Q: The target is the membrane integrity-associated transporter subunit PqiC, from Rhodocyclales.

Target sequence: MDNGIEQPGPQGATPSIVITQTNLPELIDRPQLVTRTANNQVRIKEQQRWGEPLRRAIPRVLAMELGRKLDSGRIVSVPIDAQRIDADFRLSLEVQRLEAVEGRGADADIVWRLESRHGKVVLGRSVLHEAERSVEPSALIAAQRRALAVIAAEIADQVRRWQEAAK

Starting binder: MSFNLPPEFFDAFIEFVLEYLRRNGIDFDRVVLVYPPDGIKIVVYRDGGRTKEEYFIPLEKLEELDQ

Co-folded model of the target and the binder:
Amino acid sequence: MDNGIEQPGPQGATPSIVITQTNLPELIDRPQLVTRTANNQVRIKEQQRWGEPLRRAIPRVLAMELGRKLDSGRIVSVPIDAQRIDADFRLSLEVQRLEAVEGRGADADIVWRLESRHGKVVLGRSVLHEAERSVEPSALIAAQRRALAVIAAEIADQVRRWQEAAK
Amino acid sequence: MSFNLPPEFFDAFIEFVLEYLRRNGIDFDRVVLVYPPDGIKIVVYRDGGRTKEEYFIPLEKLEELDQ
């Protein structure tokens, strides 16, 4: 029992990850919330916003979620200088879809590429629907954030597999 | 970097999985496909995310189906 003496975490060091690239469709790379109606109409909500453009928000949210799931304070998102950062893993993202669908929730389709410092590569494509029946913009944004959290969980699972295999 | 499979396969495969779940009365919240080098992992979340089911299709089985 650890009574004030900190035990090492699971075997392996706390992982470091740099998120090096996030590409997304121009339609959604904006601070305004973009929604899809039941009739497949696209709407840009001029008065409803993410706090920053999605190209910055997505990697920031993923970095926070990965940090939580891996119990790591060494998950960072960096723009152009990522190759100068020595990290255990490098992650890049191709966002095919991150939509808010009024009355239905969030649809996500994100391709991710995870590379270890030893040259191992896995490609993932997370396609999911996060249910949310509200039409309220804040609820739809929260659904999009929950979808990103699920995607972070799957990336974290792959990191853990590589850490376990490296023992 | 490019995928080993065409984009149309990914769209068709996820839709096939979703349709299978619906036809069998399996209520789900999320389906995630992951493509590690050794195959395809399918993750299904049910019961508001309380139930997680994982399935794995090894690459060699995929190659058998492709032949």

A: All structures and binding outcomes here are computed predictions, with no measurements behind them.

Q: Does mutating the binder's arginine 30 to lysine improve the fit to the target?

A: No, predicted binding is about the same, so the parent stays. The mutation preserves a positive charge on the first strand. Neither design can be placed reliably on the target, so there are no contacts to compare.

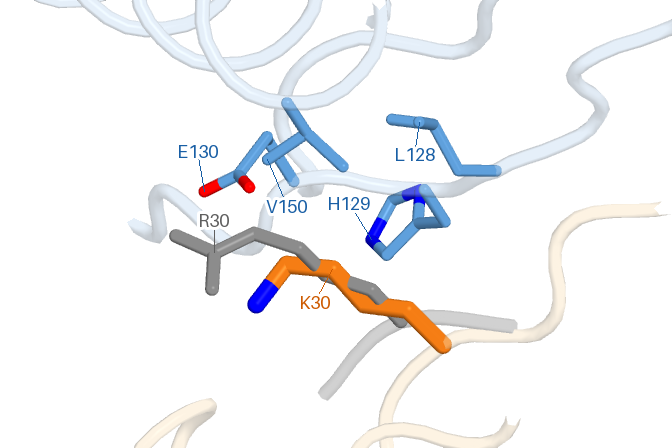
Arginine 30 to lysine near target Glu130 and Val150, with the old side chain gray, the new one orange and target residues blue. Here and below, any dashes link polar atoms that lie close in one sampled model; the description keeps to bonds found in a majority of the models.

Q: I claim arginine 30 to glutamine beats the parent. Do you agree?

A: I disagree; it is predicted to bind worse and is dropped. The placement is still uncertain, but glutamine is polar and neutral, which suggests that the charge lysine preserves is useful.

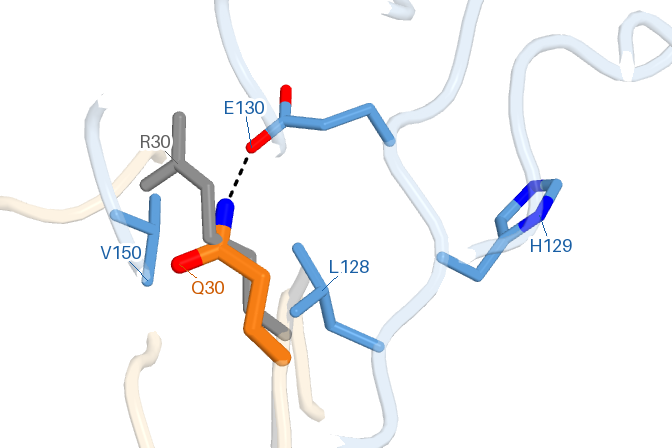
Arginine 30 to glutamine, beside target Leu128, Glu130 and Val150.

Q: Should I worry about serine 2 to leucine?

A: No, it seems to leave predicted binding alone, and the parent stays. A larger, hydrophobic side chain in the binder's opening loop leaves the binding mode unresolved.

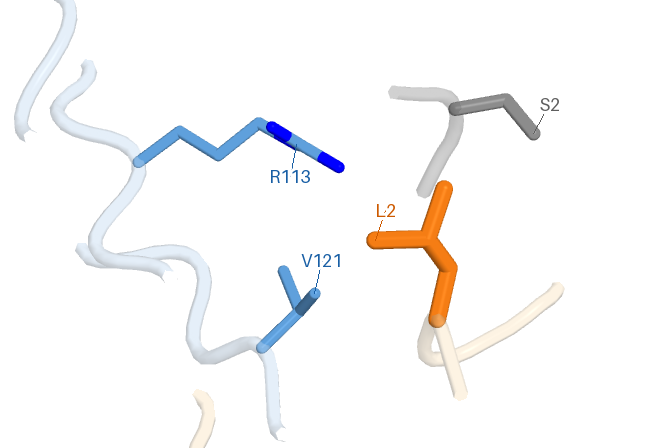
Serine 2 to leucine near target Arg113 and Val121, with the parent overlaid on the new pose.

Q: Does arginine 30 to leucine make a better interface?

A: No, predicted binding worsens, so arginine stays. There is again no dependable placement. With both neutral replacements doing worse and lysine holding level, position 30 appears to prefer a positive charge.

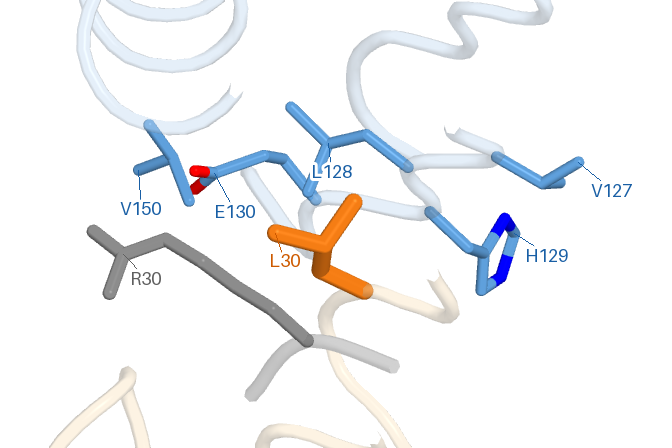
Arginine 30 to leucine, with target Leu128, His129 and Glu130.

Q: Suppose I say that isoleucine 14 to arginine, lysine 41 to arginine and glutamate 54 to tyrosine together improve on the parent.

A: I disagree; the prediction is about equal, and none is kept. They sit on the first helix, second strand and third strand, respectively. The complex remains uncertain, and their individual effects could be small or could cancel.

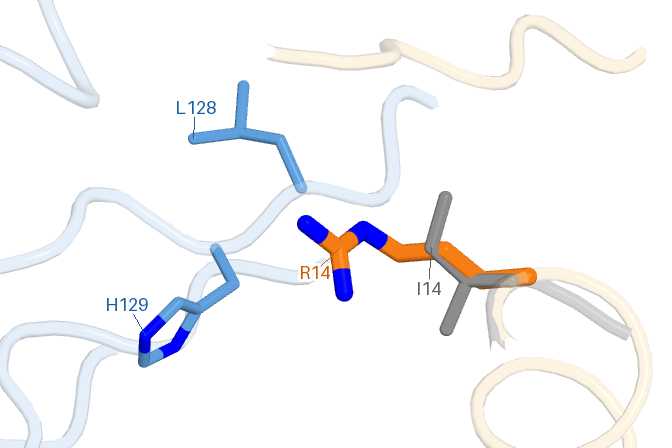
Isoleucine 14 to arginine near target Leu128 and His129, with the parent overlaid on the new pose.

Q: Might valine 32 to arginine damage binding?

A: Yes, binding is predicted to worsen, so valine stays. No reliable contacts explain this, though the first strand trades a compact, strand-favoring hydrophobic residue for a long, charged one.

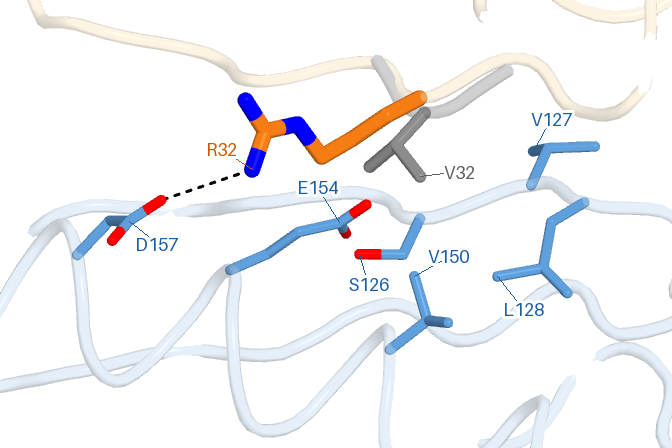
Valine 32 to arginine, near target Leu128, Val150 and Glu154.

Q: Is the fit better with phenylalanine 10 to leucine, isoleucine 14 to glutamate and arginine 30 to glutamine?

A: No, this design is predicted to bind worse and is set aside. Its placement is unresolved too. Glutamine 30 is already unfavorable alone, so the two helix mutations cannot be judged from this result.

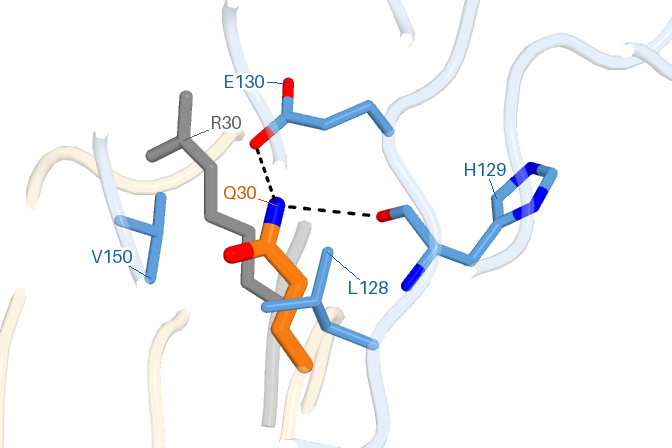
Arginine 30 to glutamine, alongside target His129, Glu130 and Val150.

Q: Phenylalanine 3 to tyrosine makes a better binder. Agree or disagree?

A: Disagree; the two are computed to be about equal, and the parent stays. Adding a hydroxyl to this loop residue does not settle where the binder sits.

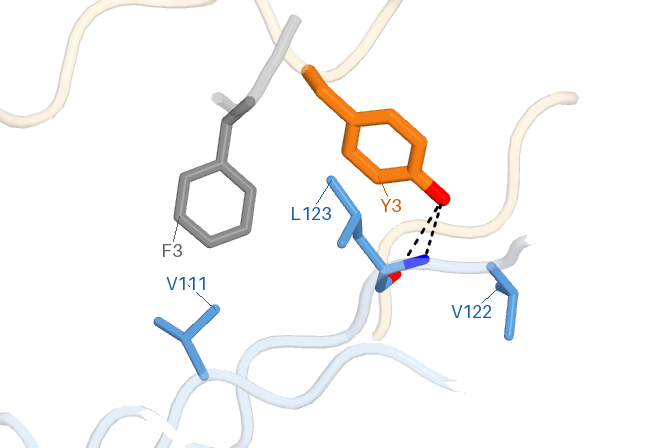
Phenylalanine 3 to tyrosine, with target Val111, Val122 and Leu123.

Q: I'm worried that tyrosine 45 to glutamate might wreck binding. Should I be?

A: No, predicted binding improves greatly, and this becomes the parent. The binder now has a well-defined position on the target. Yet Glu45, on its second strand, makes no lasting contact there, so direct contacts do not explain the gain. Removing the bulky ring or adding the charge may favor this arrangement indirectly.

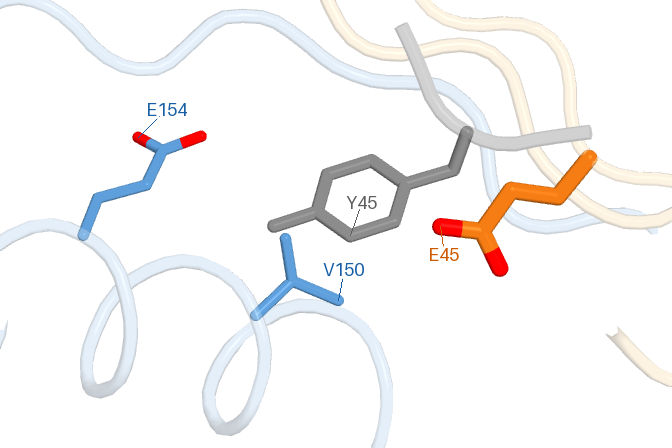
Tyrosine 45 to glutamate, shown with target Val150 and Glu154.

Q: Does phenylalanine 10 to arginine improve on that parent's fit?

A: No, predicted binding worsens, and phenylalanine stays. From the first helix, its ring rests against target Arg125 and Val127. Arginine only grazes Arg125, and binder Asp11 loses its packing and salt bridge with target Arg97. A ring probably suits valine and the hydrocarbon stem of Arg125 better than another positive charge does.

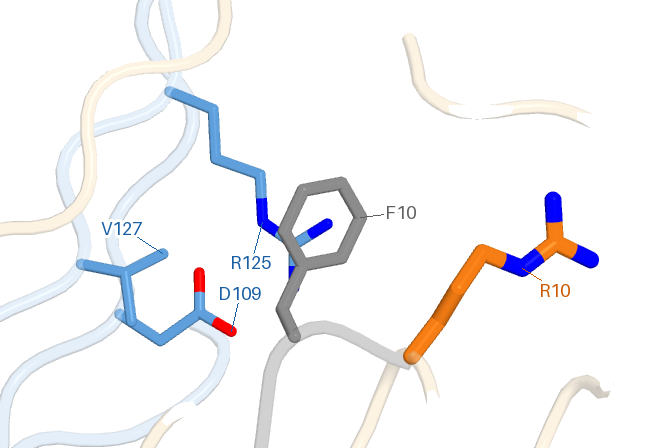
Phenylalanine 10 to arginine, beside target Asp109, Arg125 and Val127.

Q: My claim is that phenylalanine 10 to glutamine, aspartate 11 to glutamate and valine 32 to glutamate make a better design.

A: I disagree; it is predicted to bind far worse and is discarded. The binder sits differently. Residue 10 leaves target Arg125 and Val127 and only brushes Glu115, while residue 11 switches its salt bridge from target Arg97 to Arg113. Residue 32 leaves target Leu128 for Val122 and a hydrogen bond to Trp162. Losing hydrophobic anchors may drive the shift, but no single mutation can be blamed.

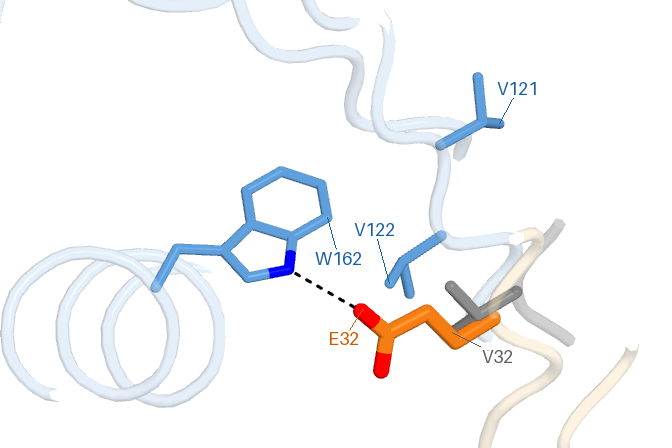
Valine 32 to glutamate near target Val122 and Trp162, with the parent overlaid on the new pose.

Q: Is it risky to combine arginine 22 to glutamate, arginine 30 to glutamate and valine 32 to leucine?

A: Yes, predicted binding falls sharply, so the parent stays. In the parent, binder Arg30 forms a salt bridge with target Glu130 and lies against Val150, while binder Val32 meets target Leu128. The variant has no reliable placement. Reversing the charge at 30 plausibly repels Glu130, outweighing any relief from removing the helix residue Arg22 near target Arg104, though the effects are not separated.

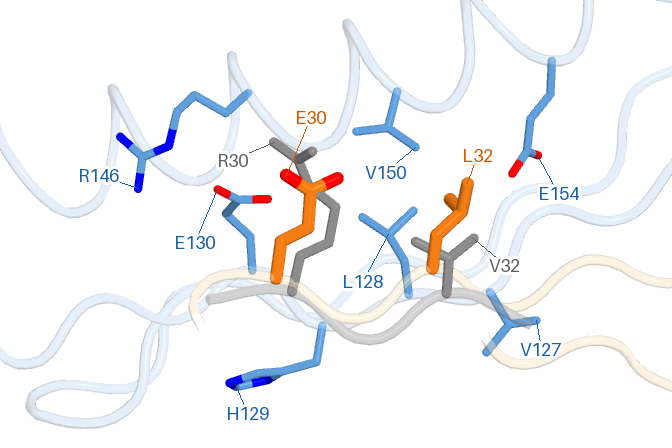
Arginine 30 to glutamate and valine 32 to leucine, overlaid on the parent's pose near target Leu128, Glu130 and Val150.

Q: Do proline 7 to arginine, aspartate 11 to glutamate and aspartate 66 to leucine improve complementarity?

A: Yes, predicted binding improves, and all three carry forward. On the first helix, Pro7 only skims target Arg125. Arg7 reaches target Gln96 and Arg97, hydrogen bonds to the Gln96 backbone and forms a salt bridge with Glu99, despite the nearby positive charges of Arg36 and Arg97. Binder Glu11 retains the salt bridge to target Arg97, and binder Phe3 gains contact with target Arg125. Leu66, on the second helix, has no persistent target contact. Arginine's reach may help, but its contribution is not isolated.

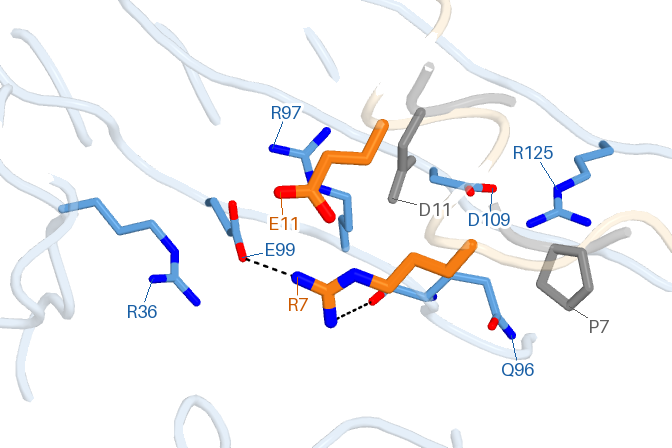
Proline 7 to arginine and aspartate 11 to glutamate, with target Gln96, Arg97 and Glu99.

Q: Would you agree that phenylalanine 3 to proline, phenylalanine 10 to tryptophan and isoleucine 14 to glutamate beat this parent?

A: No, the prediction is far worse, and they are dropped. The binder loses its defined position. In the parent, Phe3 touches target Arg125 and makes a backbone hydrogen bond to it, Phe10 covers target Arg125 and Val127, and Ile14 lies across target Val127, Leu128 and His129. A rigid proline, a larger ring or a new charge could each disturb that packing.

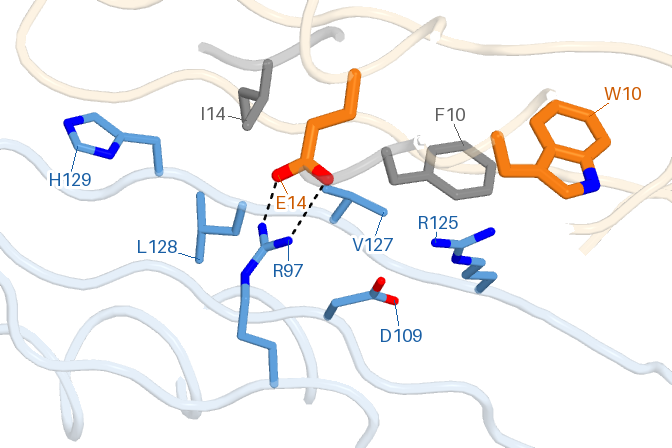
Isoleucine 14 to glutamate and phenylalanine 10 to tryptophan, near target Arg125, Val127 and His129.

Q: Should tyrosine 35 to glycine concern me?

A: Yes, binding is predicted to be much worse, so tyrosine stays. This first-strand ring lies against target Arg125, whereas glycine holds no stable contact. Binder Arg30 also loses touch with target Leu128, and new hydrogen bonds from binder Arg7 do not compensate. Glycine probably costs both packing surface and strand rigidity.

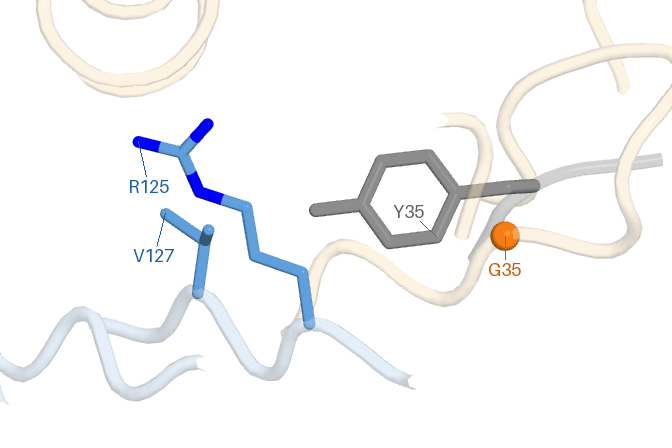
Tyrosine 35 to glycine, beside target Arg125 and Val127.

Q: Does proline 36 to tyrosine give a closer fit?

A: Yes, predicted binding improves, making this the parent. Proline has no lasting target contact from this first-strand position. Tyrosine nestles against target Trp112, Val122, Gly124 and Glu154, and hydrogen bonds to Glu154. Binder Val32 and Val34 gain contacts with target Val150 and Glu154, respectively, although binder Phe28, Arg30 and Leu33 lose some packing. A ring with a polar tip seems well suited to a hydrophobic patch bordered by an acid.

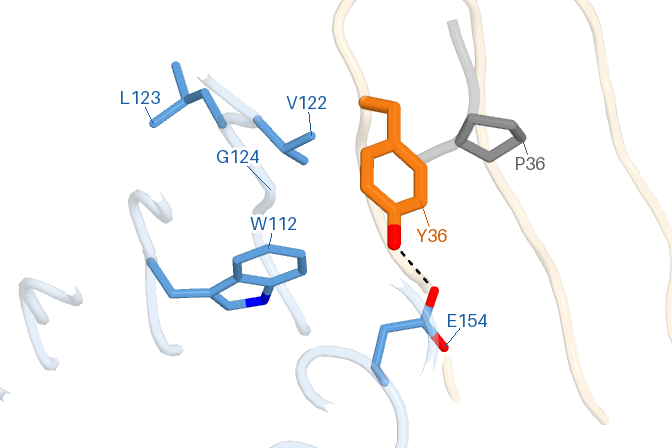
Proline 36 to tyrosine near target Trp112, Val122 and Glu154, with the previous parent overlaid on the new pose.

Q: I propose that phenylalanine 10 to tyrosine, phenylalanine 28 to methionine and leucine 33 to glycine make a better binder.

A: I disagree; computed binding is far worse, and the parent stays. The variant cannot be placed with confidence. In the parent, Phe10 meets target Arg125 and Val127, the loop residue Phe28 leans on target His129, and Leu33 pairs backbone to backbone with target Val127. Glycine can still form such bonds but may loosen the strand, and the other mutations may also contribute.

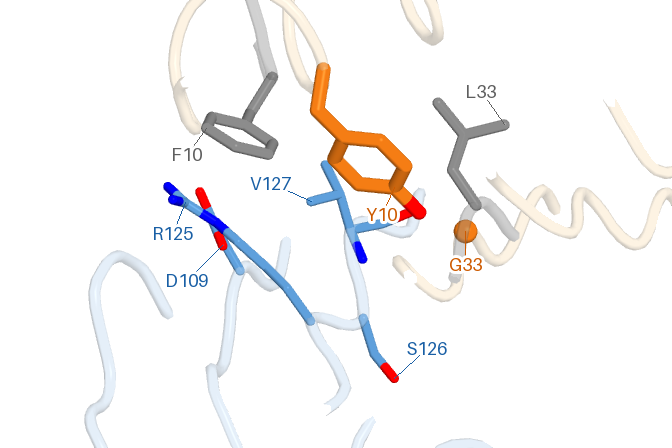
Phenylalanine 10 to tyrosine and leucine 33 to glycine, overlaid on the parent's pose near target Arg125 and Val127.

Q: Could lysine 41 to isoleucine hurt binding?

A: Yes, the predicted loss is large, so lysine stays. From the second strand, it lies against target Glu154 and forms a salt bridge with it. Isoleucine keeps no target contact, and binder Tyr36 also loses its packing and hydrogen bond with Glu154. Lysine may therefore both balance that charge and support the tyrosine's contacts.

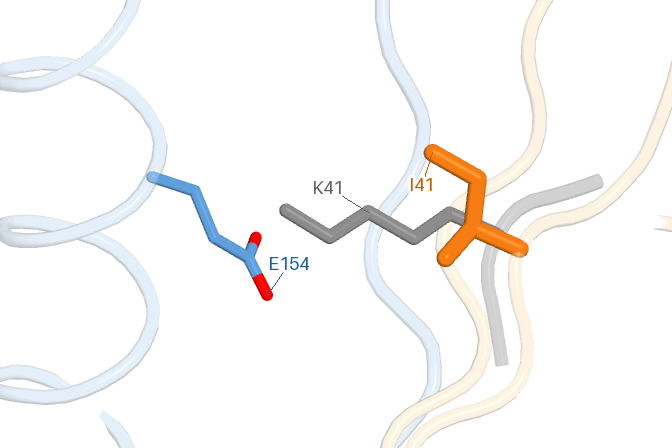
Lysine 41 to isoleucine, with target Glu154.

Q: Does the interface improve with phenylalanine 10 to arginine, tyrosine 35 to glutamine and tyrosine 36 to lysine?

A: No, predicted binding is far worse, and none is kept. No trustworthy placement remains. The design removes the rings covering target Arg125 and Val127, along with the one against target Trp112 and Val122. Arginine 10 is unfavorable alone, and losing the tyrosines probably adds to the damage.

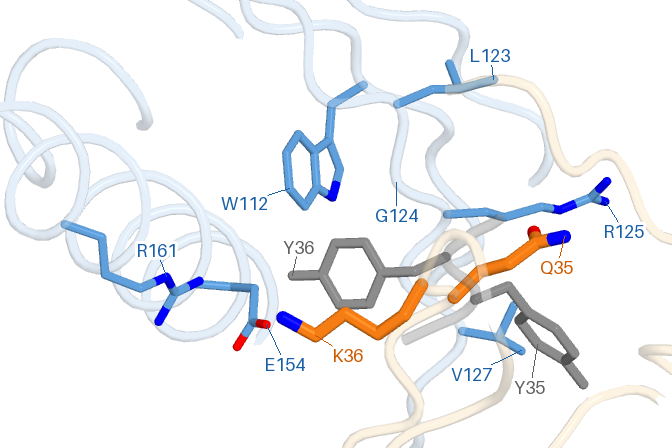
Tyrosine 36 to lysine and tyrosine 35 to glutamine, overlaid on the parent's pose near target Trp112, Arg125 and Glu154.

Q: Which design ranks best overall?

A: The one combining proline 7 to arginine, aspartate 11 to glutamate, proline 36 to tyrosine, tyrosine 45 to glutamate and aspartate 66 to leucine. It is predicted to bind far better than the start, with a confidently modelled interface.

Its sequence: MSFNLPREFFEAFIEFVLEYLRRNGIDFDRVVLVYYPDGIKIVVERDGGRTKEEYFIPLEKLEELLQ

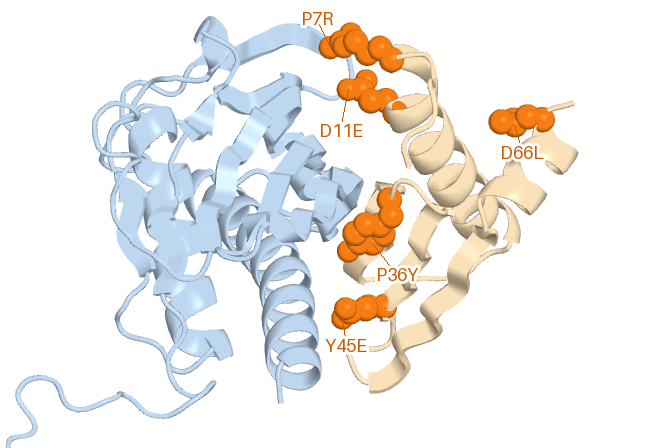
The whole complex, with the target pale blue, the binder pale orange and side chains that differ from the start as orange spheres.

Q: What does this target want from a binder?

A: The predictions favor a strand that pairs with the target's own. The backbones of binder Asp29, Val31, Leu33 and Tyr35 hydrogen bond to those of target Ala131, His129, Val127 and Arg125.

Around that pairing, they favor aromatic and hydrophobic side chains: binder Phe10 and Tyr35 over target Arg125 and Val127, binder Ile14 and Val32 against target Leu128, and binder Tyr36 by target Trp112 and Val122. Positive residues belong at binder positions 30 and 41, facing target Glu130 and Glu154. Glutamate is strongly preferred to tyrosine at binder position 45, though no direct contact explains why.

The predictions argue against removing those positive charges, putting arginine at 10 or 32, or introducing glycine into the pairing strand, most clearly at 35.